Side-chain requirements for a nanobody against a phosphatase-like domain

A site that mixes nonpolar side chains with charged groups and exposed backbone poses a double chemical problem: a binder must cover the oily surface while supplying partners for the polar atoms it shields from water. Here the target is a beta-lactamase hydrolase-like protein phosphatase-like domain-containing protein from Alphaproteobacteria, possibly a single domain of it, and the binder is a 120-residue nanobody.

Target sequence: MDLRKLHPGLSVSGQIKPADLSAIKEAGFRTIICNRPDQEEPGQPTYAEIEKTAKSLGLETVYQPITPGVISMQDVEDFASNCARQPAPVLAYCRTGARSETLWSMVKQ

Starting nanobody: QLQLVESGGGLVQPGGSLRLSCEASGFTVSNNVMAWYRQAPGKQRELVAFISIEGIPMYADSVKGRFTISRDNAKNTVYLQMNSLRPEDTAIYYCAKRTFNDALRLYIYWGKGTPVTVSS

This is the structural model for those sequences.
């Protein structure tokens, strides 16, 4: 699992699996943001599967799906709000991390 | 000392244009996401437009195609060009700087606002 740290409170990654969540918790993350819509590819873990395991570990989760190539002002504002309202550090993921990184580039200082 | 000074507001007829300016001091506008918000009487303050550090503008649907956010880095100034103004654009317009701290807490520094009235 390749994490890229974009800010002291925010890292991004590609798709995670339920099995990764223990290591994510042990690394000190408090919140998972899913930027990947369900059913983008066969065998993709659903948000619900990630959420179930994350909650059992005491992690907060947010579902904010972003369609590739379609980022609106509302998407950017929702991402900013999710980052600000949830306990840090935050891990945001999509297929490769690129969508999550683009969202952050639009809200960062 | 951080400061945001808006200007350019006023009274204008429907269909008219105004250009708002926000001169910043104490920080560099190009190193920050800069935004314009507005607050109509009796309503919550709403985001109108922002410009990313990379210079990419985004707009609320209600103003898209009529308003243009831009910046002049040499003057450390952000602009909002407002065309085809409507009575529903009547509000106090605020320039804003948005900052996340290390714990992802969001801080917004507001200008004092500049009033815009669109009426016949």
């Amino acid at each position: 699992m390749d994490l890229r740290k974009l800010h002291p409170g925010l890292s991004v990654s590609g798709q995670i699996k339920p099995a990764d969540l223990s290591a994510i918790k042990e690394a000190g993350f408090r919140t998972i943001i899913c930027n990947r819509p369900d059913q983008e590819e066969p065998g993709q873990p659903t948000y619900a599967e990630i959420e179930k395991t994350a909650k059992s570990l005491g992690l907060e989760t947010v579902y904010q799906p972003i369609t590739p190539g379609v980022i609106s002002m509302q998407d950017v504002e929702d991402f900013a709000s999710n980052c600000a309202r949830q306990p840090a550090p935050v891990l945001a993921y999509c297929r490769t991390g690129a969508r999550s990184e683009t969202l952050w580039s639009m809200v960062k200082q | 000392q951080l400061q945001l000074v808006e200007s350019g507001g006023g009274l204008v007829q429907p269909g008219g244009s105004l250009r708002l300016s926000c001169e910043a001091s104490g920080f560099t506008v190009s190193n920050n996401v800069m935004a314009w918000y507005r607050q109509a009487p009796g309503k919550q303050r709403e985001l109108v437009a922002f410009i990313s550090i990379e210079g990419i503008p985004m707009y609320a649907d209600s103003v898209k195609g009529r308003f243009t956010i831009s910046r002049d880095n040499a003057k450390n100034t952000v602009y909002l060009q407002m065309n085809s103004l409507r009575p529903e654009d009547t509000a106090i317009y605020y320039c804003a700087k948005r900052t996340f701290n290390d714990a992802l807490r969001l801080y917004i520094y507001w200008g004092k606002g500049t009033p815009v009235t669109v009426s016949s």

All structures are computed, and the effect of each mutation is inferred from the predicted interface rather than measured. Residues are numbered sequentially along each chain, without an antibody numbering scheme. Each variant is made from, and compared with, the best sequence so far, called the working design.

1. With N101G, predicted binding persists essentially unchanged. Asn101, in the binder's third complementarity-determining region (CDR3), hydrogen bonds to target His7 through its backbone. Glycine keeps that bond, which suggests that the side chain contributes little. The starting sequence remains the working design.

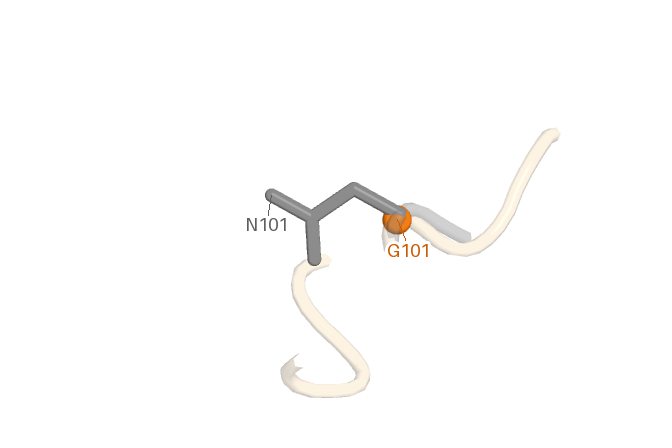
The N101G site, with no target residue near enough to draw; close-ups show old side chains in gray, new ones in orange and target residues in blue. These views use one predicted model apiece and draw its polar contacts as dashes; the description keeps to bonds found in a majority of the models.

2. D102E in CDR3 is expected to leave affinity roughly intact. The longer acid still rests against target Pro8 but loses the main-chain hydrogen bond to target Gly9, while binder Phe50 gains contact with target Met106. That bond appears dispensable here, though the mutation is not adopted.

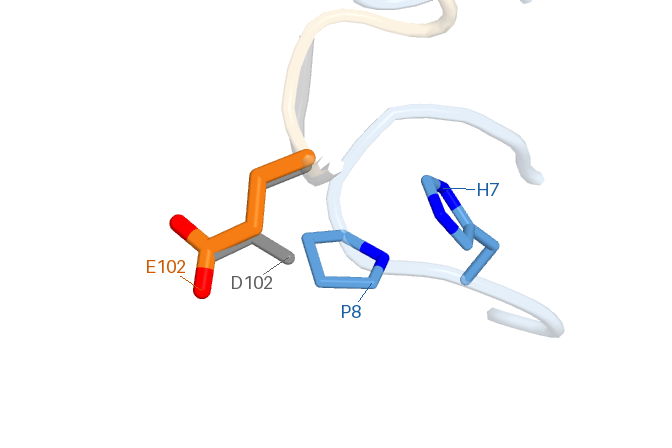
D102E beside target His7 and Pro8.

3. Applied to CDR3, T99V and D102P are predicted to be strongly detrimental to binding. Thr99 originally touches target Gln109, and Asp102 meets target Pro8 and Gly9; the variant cannot be placed reliably. Proline may distort the loop, but the lost hydroxyl or carboxylate could also matter.

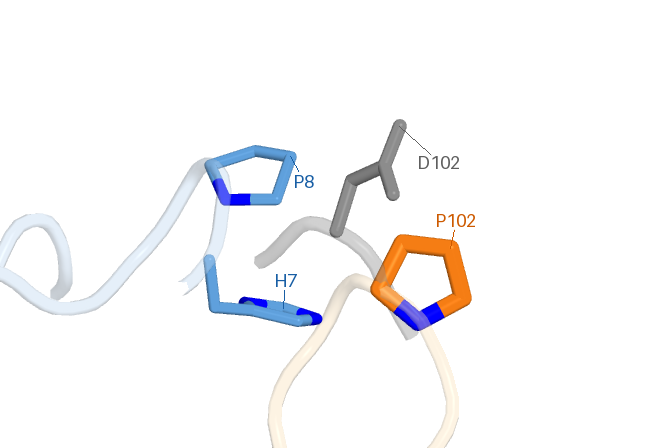
D102P beside target His7 and Pro8.

4. Relative to the working design, I53W and Y59N in CDR2 weaken the modelled association. Ile53 lies against target Lys108 and Gln109, whereas Tyr59 only grazes target Met73. Tryptophan may be too bulky, although the new contacts are uncertain and neither mutation is tested alone.

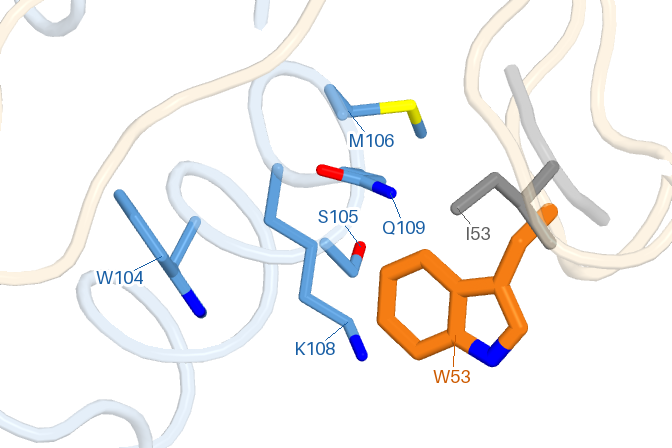
I53W near target Met106, Lys108 and Gln109.

5. With T99E and N101I in CDR3, predicted binding deteriorates sharply. No dependable arrangement replaces the original contacts with target Gln109 and His7. Both variants that replace Thr99 fare badly, hinting that a small polar residue suits this position, but each carries another mutation.

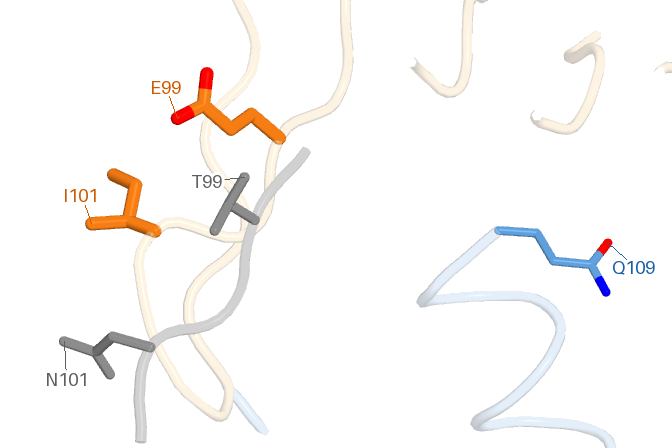
T99E and N101I with target Gln109.

6. F100Y and L104N in CDR3 are expected to lower affinity greatly. Phe100 covers target Ala80, Trp104 and Val107, while binder Leu104 sits among target His7, Gly9, Cys83, Ala88, Val90 and Trp104. The variant's placement is unresolved, but burying polar groups on this largely nonpolar surface is plausibly costly.

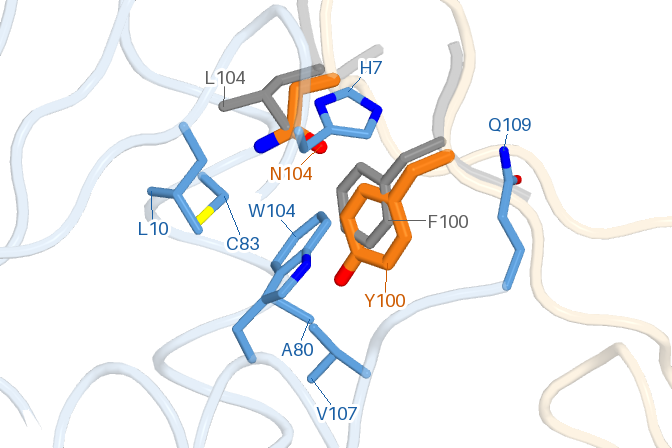
F100Y and L104N, laid onto the working design's pose, near target Ala80, Cys83 and Trp104.

7. Applied to CDR1, V33R is predicted to be beneficial for binding. Valine touches only target Val107; arginine keeps that contact, forms a salt bridge with target Glu77 and hydrogen bonds to the backbone of target Met106. Binder Arg98 also gains packing and a hydrogen bond to the backbone at target Val107, and binder Asn32 meets target Gln109. Arginine probably suits the site because its long stem carries a positive charge to polar partners beyond valine's reach. This variant becomes the working design.

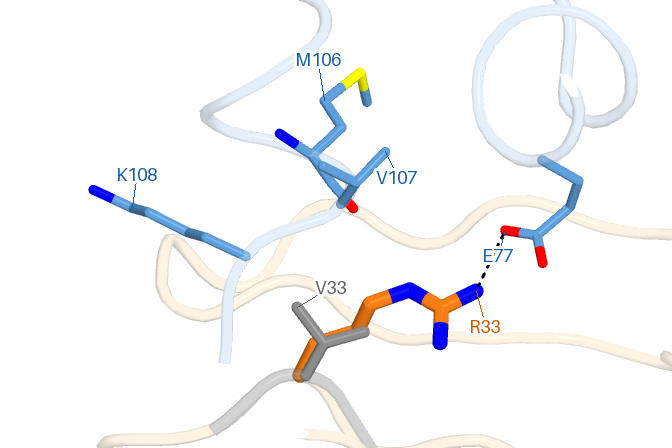
V33R with target Glu77, Met106 and Val107.

8. Relative to the new working design, D102A in CDR3 greatly weakens the predicted association, leaving no trustworthy model of the complex. The earlier contacts with target Pro8 and Gly9 do not explain this, since alanine could make the same backbone bond. The tolerance of glutamate suggests that charge or polarity matters.

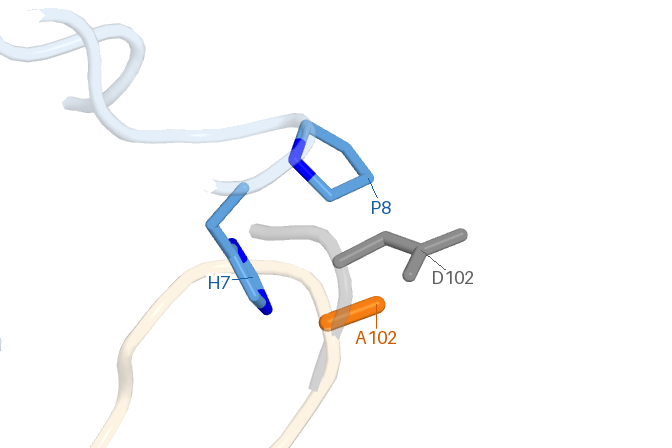
D102A beside target His7 and Pro8.

9. With F100M in CDR3, computed binding deteriorates severely, and the binder's position becomes uncertain. Methionine is nonpolar but flexible, and lacks the flat ring that lies against target Ala80, Trp104 and Val107. This isolated mutation implies that shape or aromatic character is needed as well as hydrophobicity.

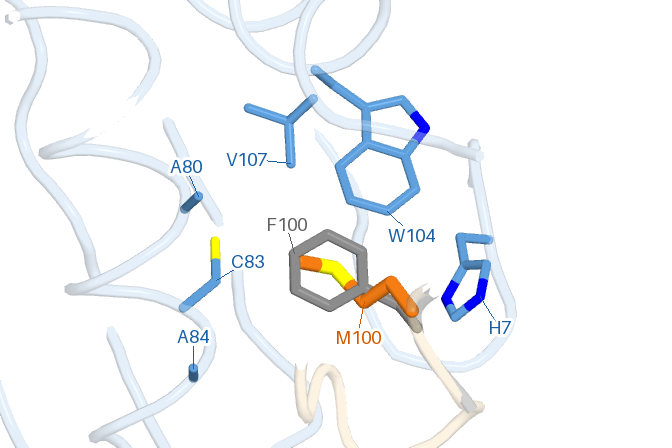
F100M among target Ala80, Trp104 and Val107.

10. F50E in CDR2 and L104M in CDR3 are expected to lower affinity substantially. The first puts an acid where a ring covers target Met73 and Val76; the second removes leucine's branching near target Cys83 and Val90. Burying a charge is a plausible penalty, but no reliable structure emerges and the effects cannot be separated.

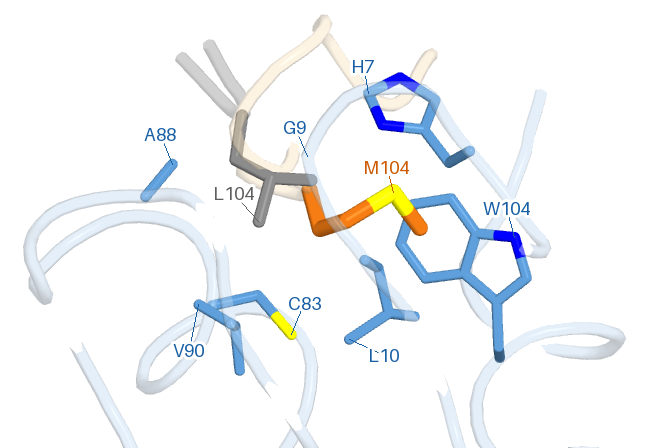
L104M, superposed on the working design's pose, near target Cys83, Val90 and Trp104.

11. Applied to CDR3, R98M and L104F are predicted to be highly detrimental to binding. Methionine cannot reproduce arginine's salt bridge to target Glu77 or its hydrogen bond to target Val107, and phenylalanine may crowd the pocket that leucine fills. Either could explain why the variant finds no convincing fit.

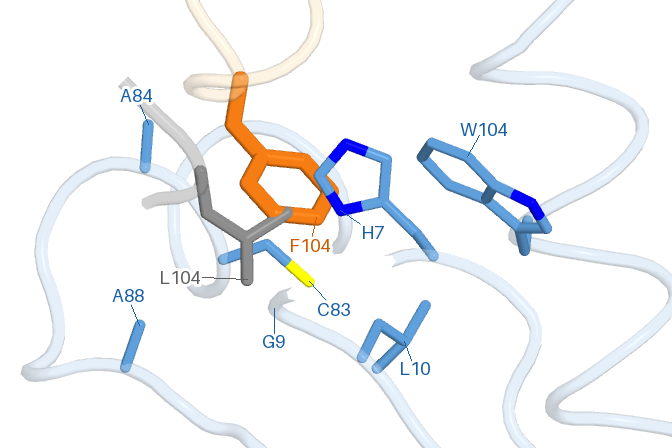
L104F among target Cys83, Ala88 and Trp104.

12. Relative to the working design, N101H and L104T in CDR3 markedly weaken the modelled association, and the new contacts are undetermined. Position 101 bonds to target His7 through its backbone and tolerates glycine, so suspicion falls on the smaller, more polar threonine in leucine's pocket. A penalty from histidine remains possible.

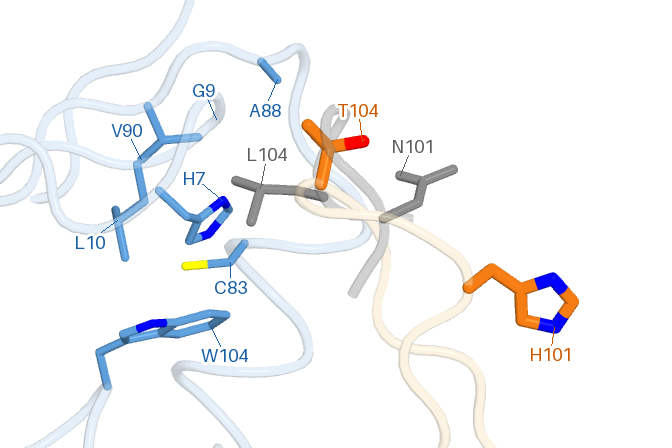
N101H and L104T with target His7, Cys83 and Val90.

13. With R98L and F100H in CDR3, predicted binding deteriorates steeply, and no settled orientation is found. Leucine removes a positive charge beside target Glu77, while histidine offers a smaller, polar ring to target Trp104 and Val107. Both look chemically mismatched, though their individual costs are unknown.

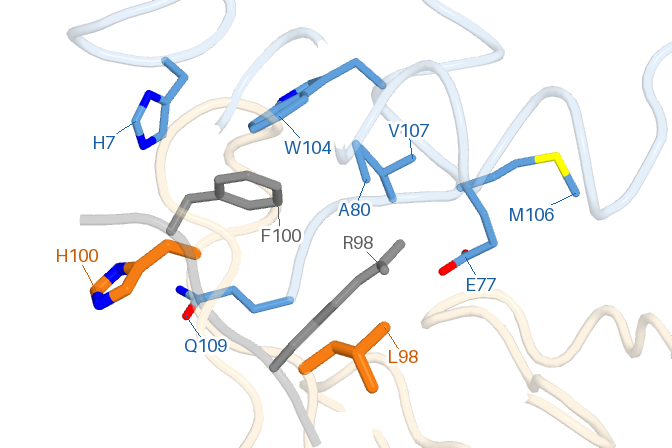
R98L and F100H, overlaid on the working design's pose, near target Glu77, Trp104 and Val107.

14. Y59T in CDR2 and R98E in CDR3 are expected to lower affinity greatly. Position 59 still grazes target Met73, but Glu98 loses arginine's interactions with target Glu77 and Val107 and merely brushes target Gln109. Binder Asn32 loses its packing, and Thr99 its hydrogen bond, with that glutamine. New contacts from binder Ser52 to target Met106 and binder Phe100 to target Ala84 do not compensate. Charge reversal near Glu77 is the likelier cause, although it is not isolated.

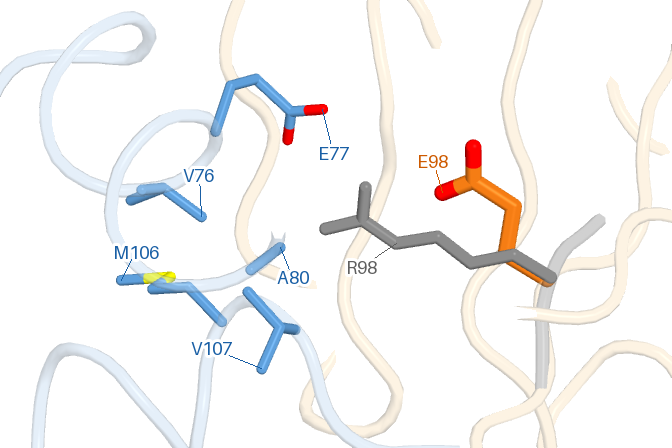
R98E near target Glu77 and Val107.

15. Applied to CDR3, D102I is predicted to be very detrimental to binding. Aspartate sits against target Pro8 and Gly9, whereas the isoleucine variant has no credible placement. Small and large nonpolar replacements thus fare alike, supporting a preference for an acid, even though no salt bridge accounts for it.

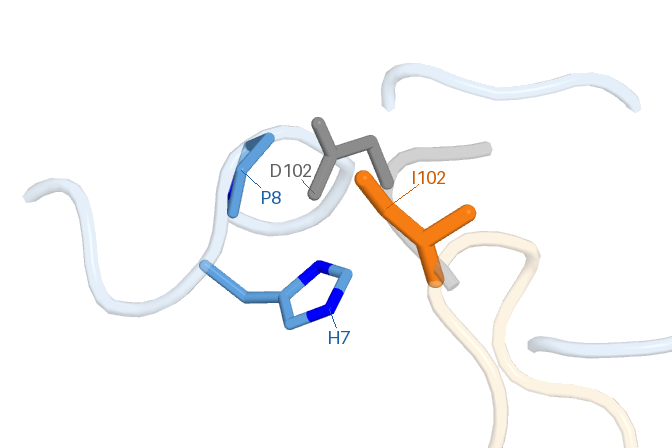
D102I beside target His7 and Pro8.

16. Relative to the working design, D102M and L104Y in CDR3 severely weaken the computed association. The acid beside target Pro8 disappears, and a large phenol replaces the leucine facing target Cys83 and Val90. The resulting geometry is unclear, and either change could be responsible.

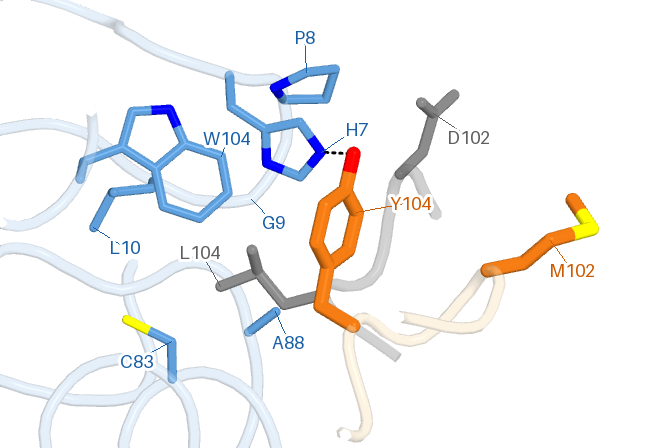
D102M and L104Y with target Pro8, Cys83 and Trp104.

17. With S52T and I56L in CDR2, predicted binding improves greatly. Ser52 has no persistent contact, but Thr52 rests against target Met106, while Leu56 only skims that methionine where Ile56 packed against it. Binder Asn32 loses contact with target Gln109. Threonine's added methyl group may cover the methionine more favorably, but the gain belongs to the pair, and both are carried forward.

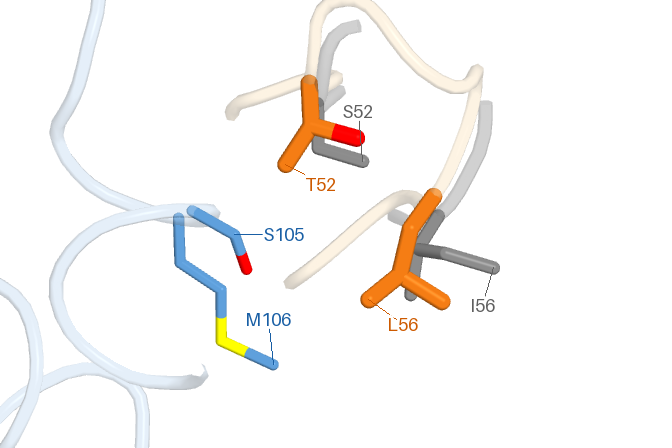
S52T and I56L beside target Ser105 and Met106.

The best design overall combines V33R, S52T and I56L. Its interface is modelled with confidence, and it is predicted to bind far better than the starting nanobody.

Final sequence: QLQLVESGGGLVQPGGSLRLSCEASGFTVSNNRMAWYRQAPGKQRELVAFITIEGLPMYADSVKGRFTISRDNAKNTVYLQMNSLRPEDTAIYYCAKRTFNDALRLYIYWGKGTPVTVSS

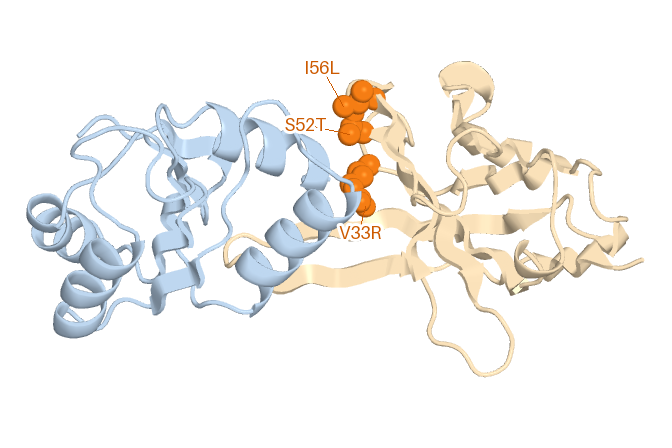
The final complex, with the target in pale blue, the binder in pale orange and side chains that differ from the start as orange spheres.

The predictions favor a binder that combines closely fitted nonpolar side chains with positive charge around target Glu77. Binder Arg33 and Arg98 both pair with that acid and hydrogen bond to the target backbone, at Met106 and Val107 respectively. Binder Phe100 and Leu104 cover the nonpolar surface around target Trp104. Phenylalanine is clearly preferred to methionine at position 100, and every variant replacing Leu104 fares far worse, although always alongside another mutation. Binder position 102 favors an acid, whereas position 101 works through its backbone and can do without a side chain.

Elsewhere, the predictions favor the binder's Thr52 and Leu56 together near target Met106. The final model also has binder Leu47, Phe50 and Met58 around target Met73, binder Ile53 and Thr99 against target Gln109, and a salt bridge from binder Glu54 to target Lys108, though none of these is tested singly. The changes to avoid, on these predictions, are nonpolar residues at binder position 102 and loss of the ring at 100 and, less certainly, loss of the positive charge at 98, polar groups at 50 or 100, and departures from leucine at 104.